Student: What are the two sequences?

Tutor: The target is an acyl carrier protein from Nocardia: MDTVEKIRVIVAEQSGRPLGDIGPYSDLMTDLGLDSLQIVEIFVQVEDACGVRIPEKDTAGWRTVGDIVNYVVAKVN

The starting binder is a nanobody: QVQLVETGGGLVQPGGSLRLSCTASGFTFSSSWMTWYRQAPGKQRELVAVIETDPNLANYTDSVRGRFTISRDNTKNMVYLQMNSLKPEDTAVYYCNVVLDDSWGQGTQVTVSS

Predicted starting complex, target first:
């Protein structure tokens, strides 16, 4: 399973949404209905699944699934 | 360097209450989301609560919702966890942290037992 799909699956599981609803422009809070605890849990699970670190300071201004994906893909490549 | 000091743990009976405190330093506290985690013996550390920079915005895992309240005092760089209606399942070492930091304090032990 590639990095993008790992992240989409994690987001789908935390949000309770179908995987097909999880796209790069999906806003974590307003589109997917995630709260702050669920968002932190997503970041923790993404760190574990992808073998990366996501320091809190690097998440400033993140809103979408694409923001997570872009950061992580840059780290694993 | 991030430094976290947790206090306030202890032994309580089921149904009891405890208030945990966390002193934080080494980062811009007022601009950071703060968390509480717990780790029971033989289990992985789990996220319990998150409080955003706005102290009115807090969220909890389902197992503690309605029983635990996270709060913060930005003037003292303190985070608190008020734990009410404690259950034996809440027995764990409790840790505070700034979101996603990999530095941890020693934690504070909470034991709920009759």
């Amino acid at each position: 399973m590639d990095t993008v799909e790992k992240i989409r699956v994690i987001v789908a599981e935390q949000s309770g949404r179908p995987l097909g609803d999880i796209g790069p422009y999906s806003d974590l809070m307003t589109d997917l209905g995630l709260d702050s605890l669920q968002i932190v849990e997503i970041f923790v699970q993404v760190e574990d699944a992808c073998g990366v670190r996501i320091p809190e300071k690097d998440t400033a201004g993140w809103r979408t699934v694409g923001d997570i994906v872009n950061y992580v893909v840059a780290k694993v490549n | 360097q991030v430094q976290l000091v947790e206090t306030g743990g202890g032994l309580v009976q089921p149904g009891g209450s405890l208030r945990l405190s966390c002193t934080a330093s080494g980062f811009t506290f007022s601009s950071s989301w703060m968390t509480w985690y717990r780790q029971a013996p033989g289990k992985q550390r789990e996220l319990v609560a998150v409080i955003e920079t706005d102290p009115n915005l807090a969220n909890y895992t389902d197992s503690v919702r309605g029983r635990f309240t996270i709060s913060r005092d930005n003037t003292k760089n303190m985070v608190y966890l008020q734990m009410n209606s404690l259950k034996p399942e809440d027995t764990a070492v409790y840790y505070c942290n700034v979101v996603l930091d990999d530095s941890w304090g020693q934690g504070t032990q909470v034991t709920v037992s009759s």

Numbering runs sequentially along each chain, without an antibody scheme. The structures are predictions, and every binding outcome is inferred from them rather than measured.

Student: Where does the nanobody sit?

Tutor: On a helical face carrying the target's S36, L37, V40 and F43. The binder's W33 in CDR1, framework L47 and V50 in CDR2 gather around target V40. CDR2's E52 and N59 meet target S36, while CDR3 reaches the target's F43, R53, I54 and E56.

Student: What happens with V99M and D102Q in CDR3?

Tutor: The pair is predicted to improve binding. V99 lay against target V40 and E56; the longer methionine keeps E56 and reaches F43 and T59 instead of V40. Q102 still touches target R53 but gives up the aspartate's salt bridge. Binder L100 loses its backbone hydrogen bond to R53 and picks up target E47. Better nonpolar packing may outweigh the polar losses, though neither change is tested alone. Both carry forward.

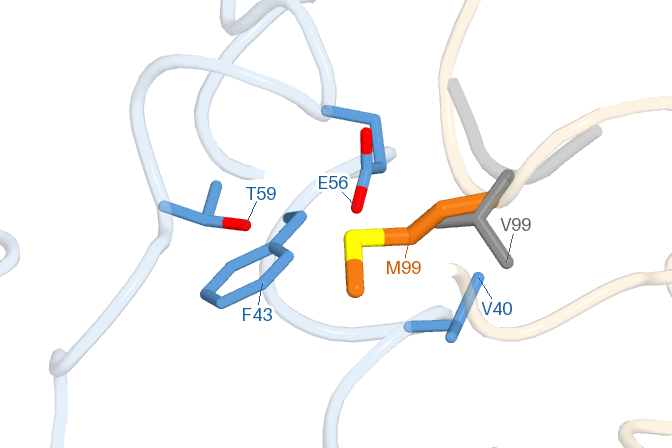
V99M beside target V40, F43, E56 and T59, with the old side chain gray, the new one orange and target residues blue. These views use one predicted model apiece and draw its polar contacts as dashes; a bond that most other predictions lack is treated as absent in the text.

Student: And S31K in CDR1 with N59R in CDR2?

Tutor: This variant is computed to be strongly unfavorable, with no reliable placement on the target. S31 only grazed target E56, whereas N59 rested on target D35 and hydrogen-bonded to S36. Arginine may be too long for that spot, but the lysine could also contribute.

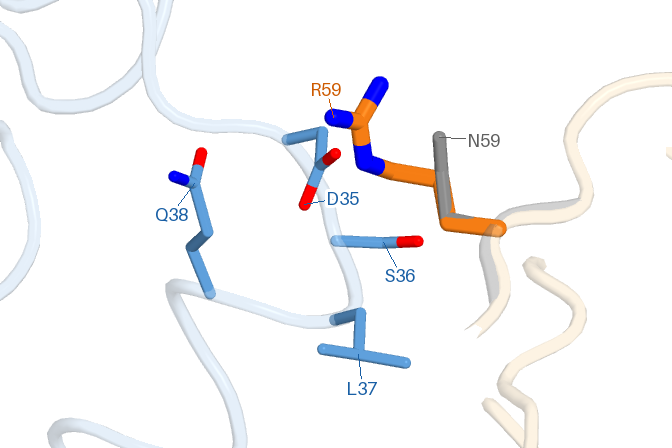
N59R, laid onto the earlier pose, with target D35, S36, L37 and Q38.

Student: What about L100M in CDR3?

Tutor: It is predicted to improve binding greatly and joins the running best. Leucine contacted the target's F43, V44, E47 and I54; methionine keeps the hydrophobic ones and leaves E47. Its flexible, unbranched chain plausibly fits that patch more comfortably.

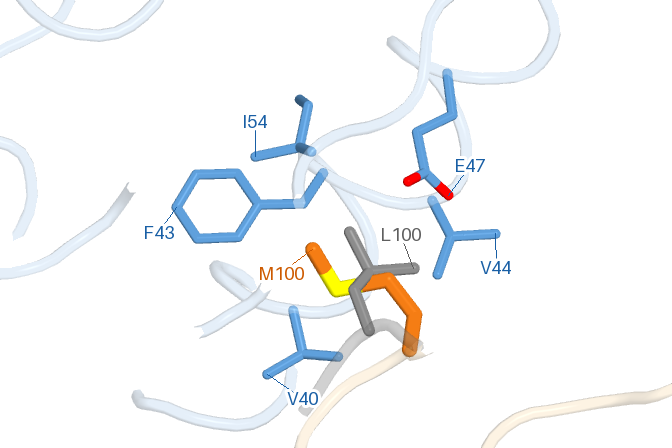
L100M among target V40, F43, V44, E47 and I54.

Student: How does W33Y fare?

Tutor: The prediction is that it severely impairs binding, and the pose becomes uncertain. In the running best, tryptophan spans the target's M29, S36, I39 and V40. A smaller ring with a polar hydroxyl probably covers this mostly greasy surface less well.

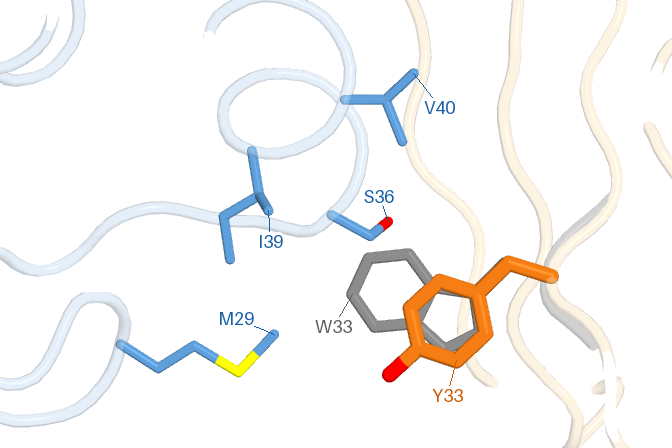
W33Y, overlaid on the earlier pose, near target M29, S36, I39 and V40.

Student: Suppose V50E comes with D101G in CDR3?

Tutor: Together they are predicted to be very harmful, leaving no trustworthy pose. V50 nestled against target S36, L37 and V40, where a buried charge would be costly. D101 hardly touched target R53, but glycine could loosen the loop. Either might be responsible.

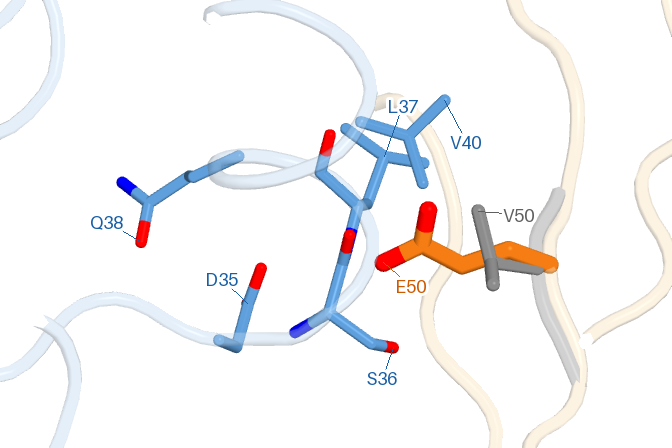
V50E, placed on the earlier pose, with target D35, S36, L37, Q38 and V40.

Student: And W33L with V50H?

Tutor: That combination is computed to be highly unfavorable, without a dependable binding position. Both original residues covered target S36 and V40. Leucine offers less surface than tryptophan, and histidine is bulkier and more polar than valine, so each could disturb the shared packing.

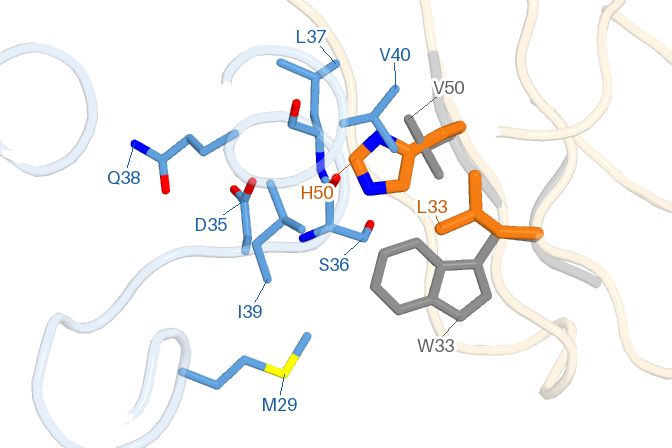
W33L and V50H, superimposed on the earlier pose, with target M29 and D35 through V40.

Student: What does N59Q do?

Tutor: It is predicted to impair binding sharply, and no convincing pose emerges. Glutamine keeps the amide but adds a carbon, suggesting that the fit against target D35 and the hydrogen bond to S36 depend on asparagine's length.

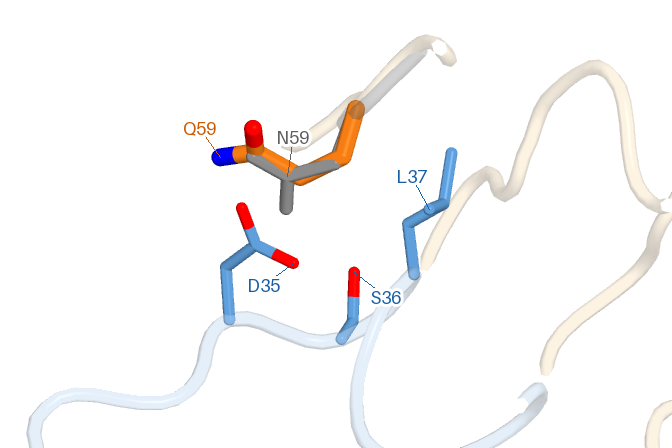
N59Q beside target D35, S36 and L37.

Student: How about S32N in CDR1?

Tutor: This change is computed to be very unfavorable, with the placement left in doubt. The serine hydrogen-bonded to target E56. Asparagine can donate hydrogen bonds too, but its larger amide may not fit where the small hydroxyl did.

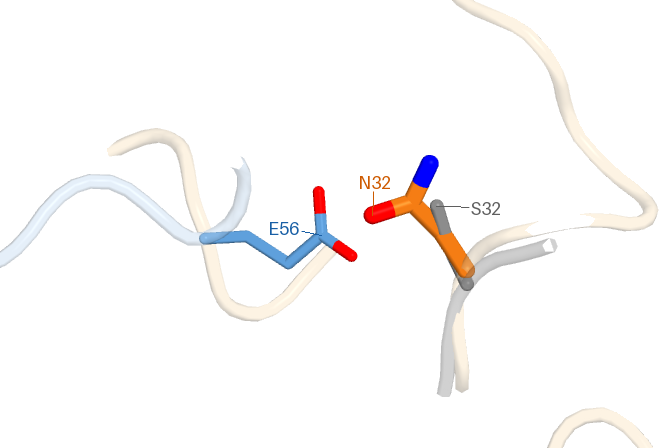
S32N, laid onto the earlier pose, near target E56.

Student: And L57I in CDR2?

Tutor: L57I is predicted to be helpful, so it is kept. Neither residue makes lasting contact with the target, but binder E52 gains a hydrogen bond to target S36. Isoleucine's branching near the backbone may shape the loop in a way that positions E52.

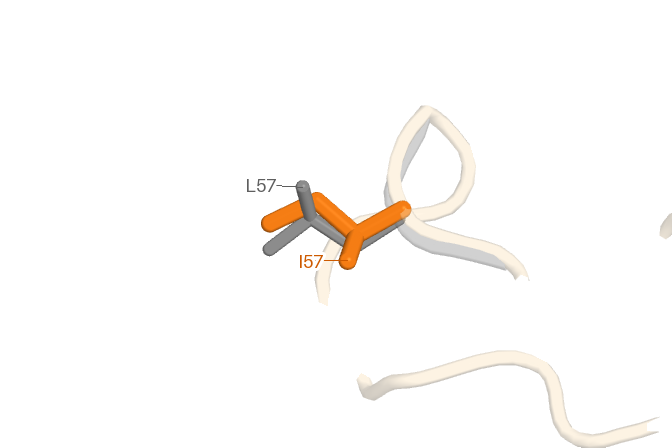
L57I, with no target residue close enough to be drawn.

Student: What comes of N59D?

Tutor: It is predicted to be very harmful, and the complex has no reliable pose. Aspartate matches asparagine's size, but loses the amide donor that may serve target S36 and puts a negative charge beside target D35. Alongside N59Q, this suggests both length and chemistry matter.

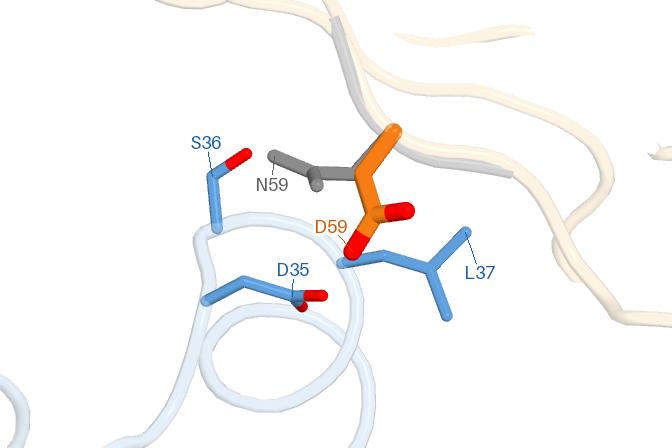
N59D, overlaid on the earlier pose, with target D35, S36 and L37.

Student: What about M99W?

Tutor: Tryptophan here is computed to be strongly unfavorable, yielding no credible placement. In the running best, M99 fits among target V40, F43 and E56. A rigid double ring probably overfills space that a flexible chain can occupy.

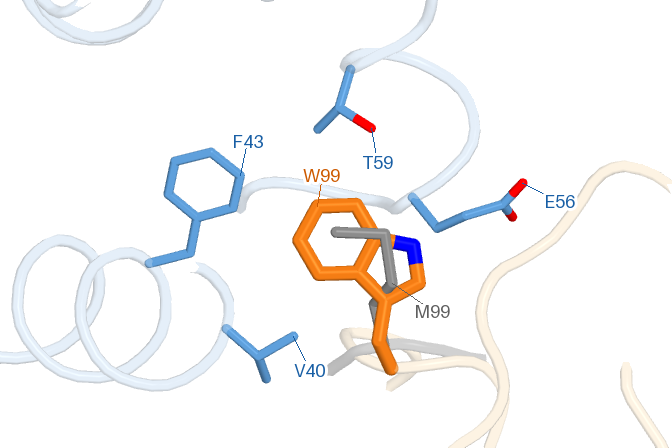
M99W with target V40, F43, E56 and T59.

Student: And V50A?

Tutor: It is predicted to impair binding heavily, again leaving the pose unresolved. Removing valine's methyl groups likely opens a gap against target S36, L37 and V40, so being nonpolar seems insufficient without the right volume.

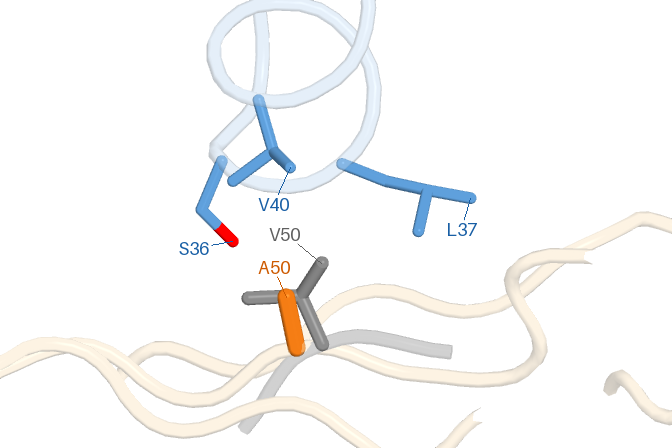
V50A facing target S36, L37 and V40.

Student: How do S31Q and D101E do together?

Tutor: They are computed to be unfavorable. Q31 only brushes target E56, as serine did. D101 skimmed target P55 and E56, while the longer glutamate hydrogen-bonds to E56's backbone. The contacts don't explain the decline, and an added hydrogen bond evidently guarantees nothing.

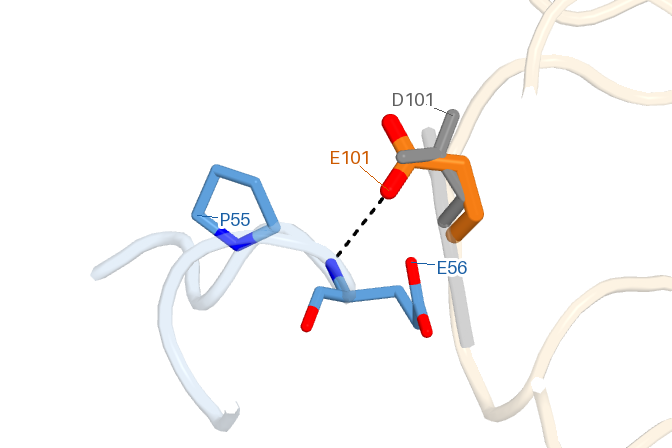
D101E beside target P55 and E56.

Student: And D101E alone?

Tutor: Alone it is predicted to be very harmful, more so than with S31Q. Glutamate now merely grazes target R53. Binder M100 trades target I54 for E47, and binder T35 loses contact with target V40. The change seems to shift packing elsewhere in the interface.

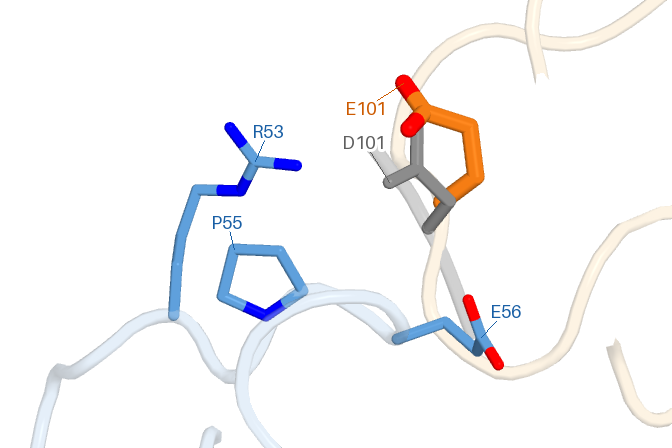
D101E with target R53, P55 and E56.

Student: What does D101L give?

Tutor: A change computed to be highly unfavorable. Leucine makes no persistent target contact, and binder M100 again picks up target E47. Since both glutamate and leucine fare poorly, the short aspartate may help hold CDR3 in shape despite scarcely touching the target.

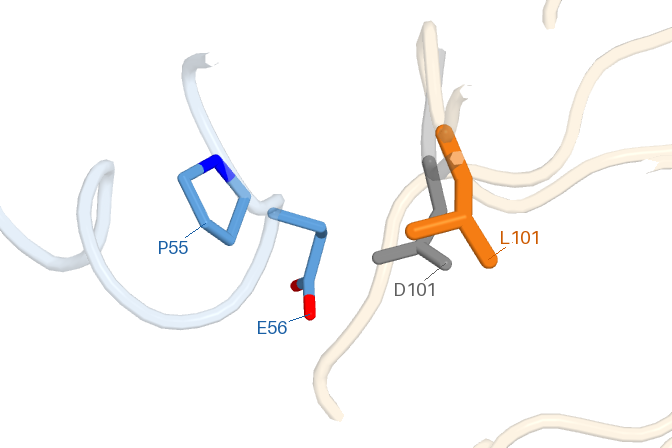
D101L near target P55 and E56.

Student: And M100W?

Tutor: It is predicted to impair binding. Tryptophan keeps target F43, exchanges packing on V44 and I54 for V40 and T59, and hydrogen-bonds to I54's backbone. Binder Q102 also gains a hydrogen bond to target E47. However, binder S32 and V98 lose their contacts with target E56, and binder M99 leaves target V40. The large ring appears to make room at its neighbors' expense.

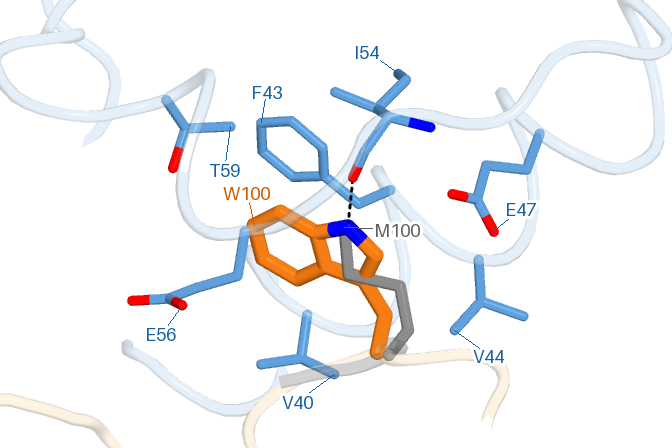
M100W among target V40, F43, V44, E47, I54, E56 and T59.

Student: Which design is best overall?

Tutor: The one carrying L57I, V99M, L100M and D102Q: QVQLVETGGGLVQPGGSLRLSCTASGFTFSSSWMTWYRQAPGKQRELVAVIETDPNIANYTDSVRGRFTISRDNTKNMVYLQMNSLKPEDTAVYYCNVMMDQSWGQGTQVTVSS

It is predicted to bind far better than the start, with a confidently modelled interface.

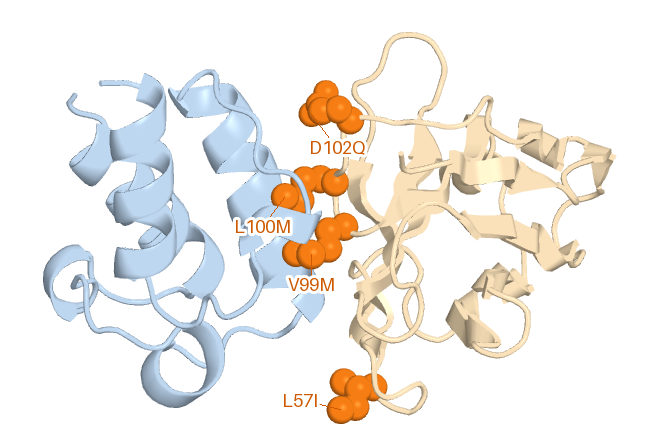
The final complex, with the target pale blue, the binder pale orange and side chains that differ from the start as orange spheres.

Student: So what does this target want from a binder?

Tutor: The predictions favor closely fitted hydrophobic cover for the target's L37, V40, F43, V44 and I54. On the binder, that means broad W33, compact V50, the untested L47, and flexible methionines at 99 and 100. Around that core they favor small, neutral hydrogen-bonding partners, S32 for target E56 and N59 for target S36. I57 and D101 seem to help indirectly, and the salt bridge to target R53 appears dispensable in the company of M99.

The predictions argue against tryptophan at binder 99 or 100, smaller residues at 33 or 50, a longer or acidic residue at 59, and replacing S32 or D101. Even similar side chains can upset the modelled fit, and new contacts may cost more than they add.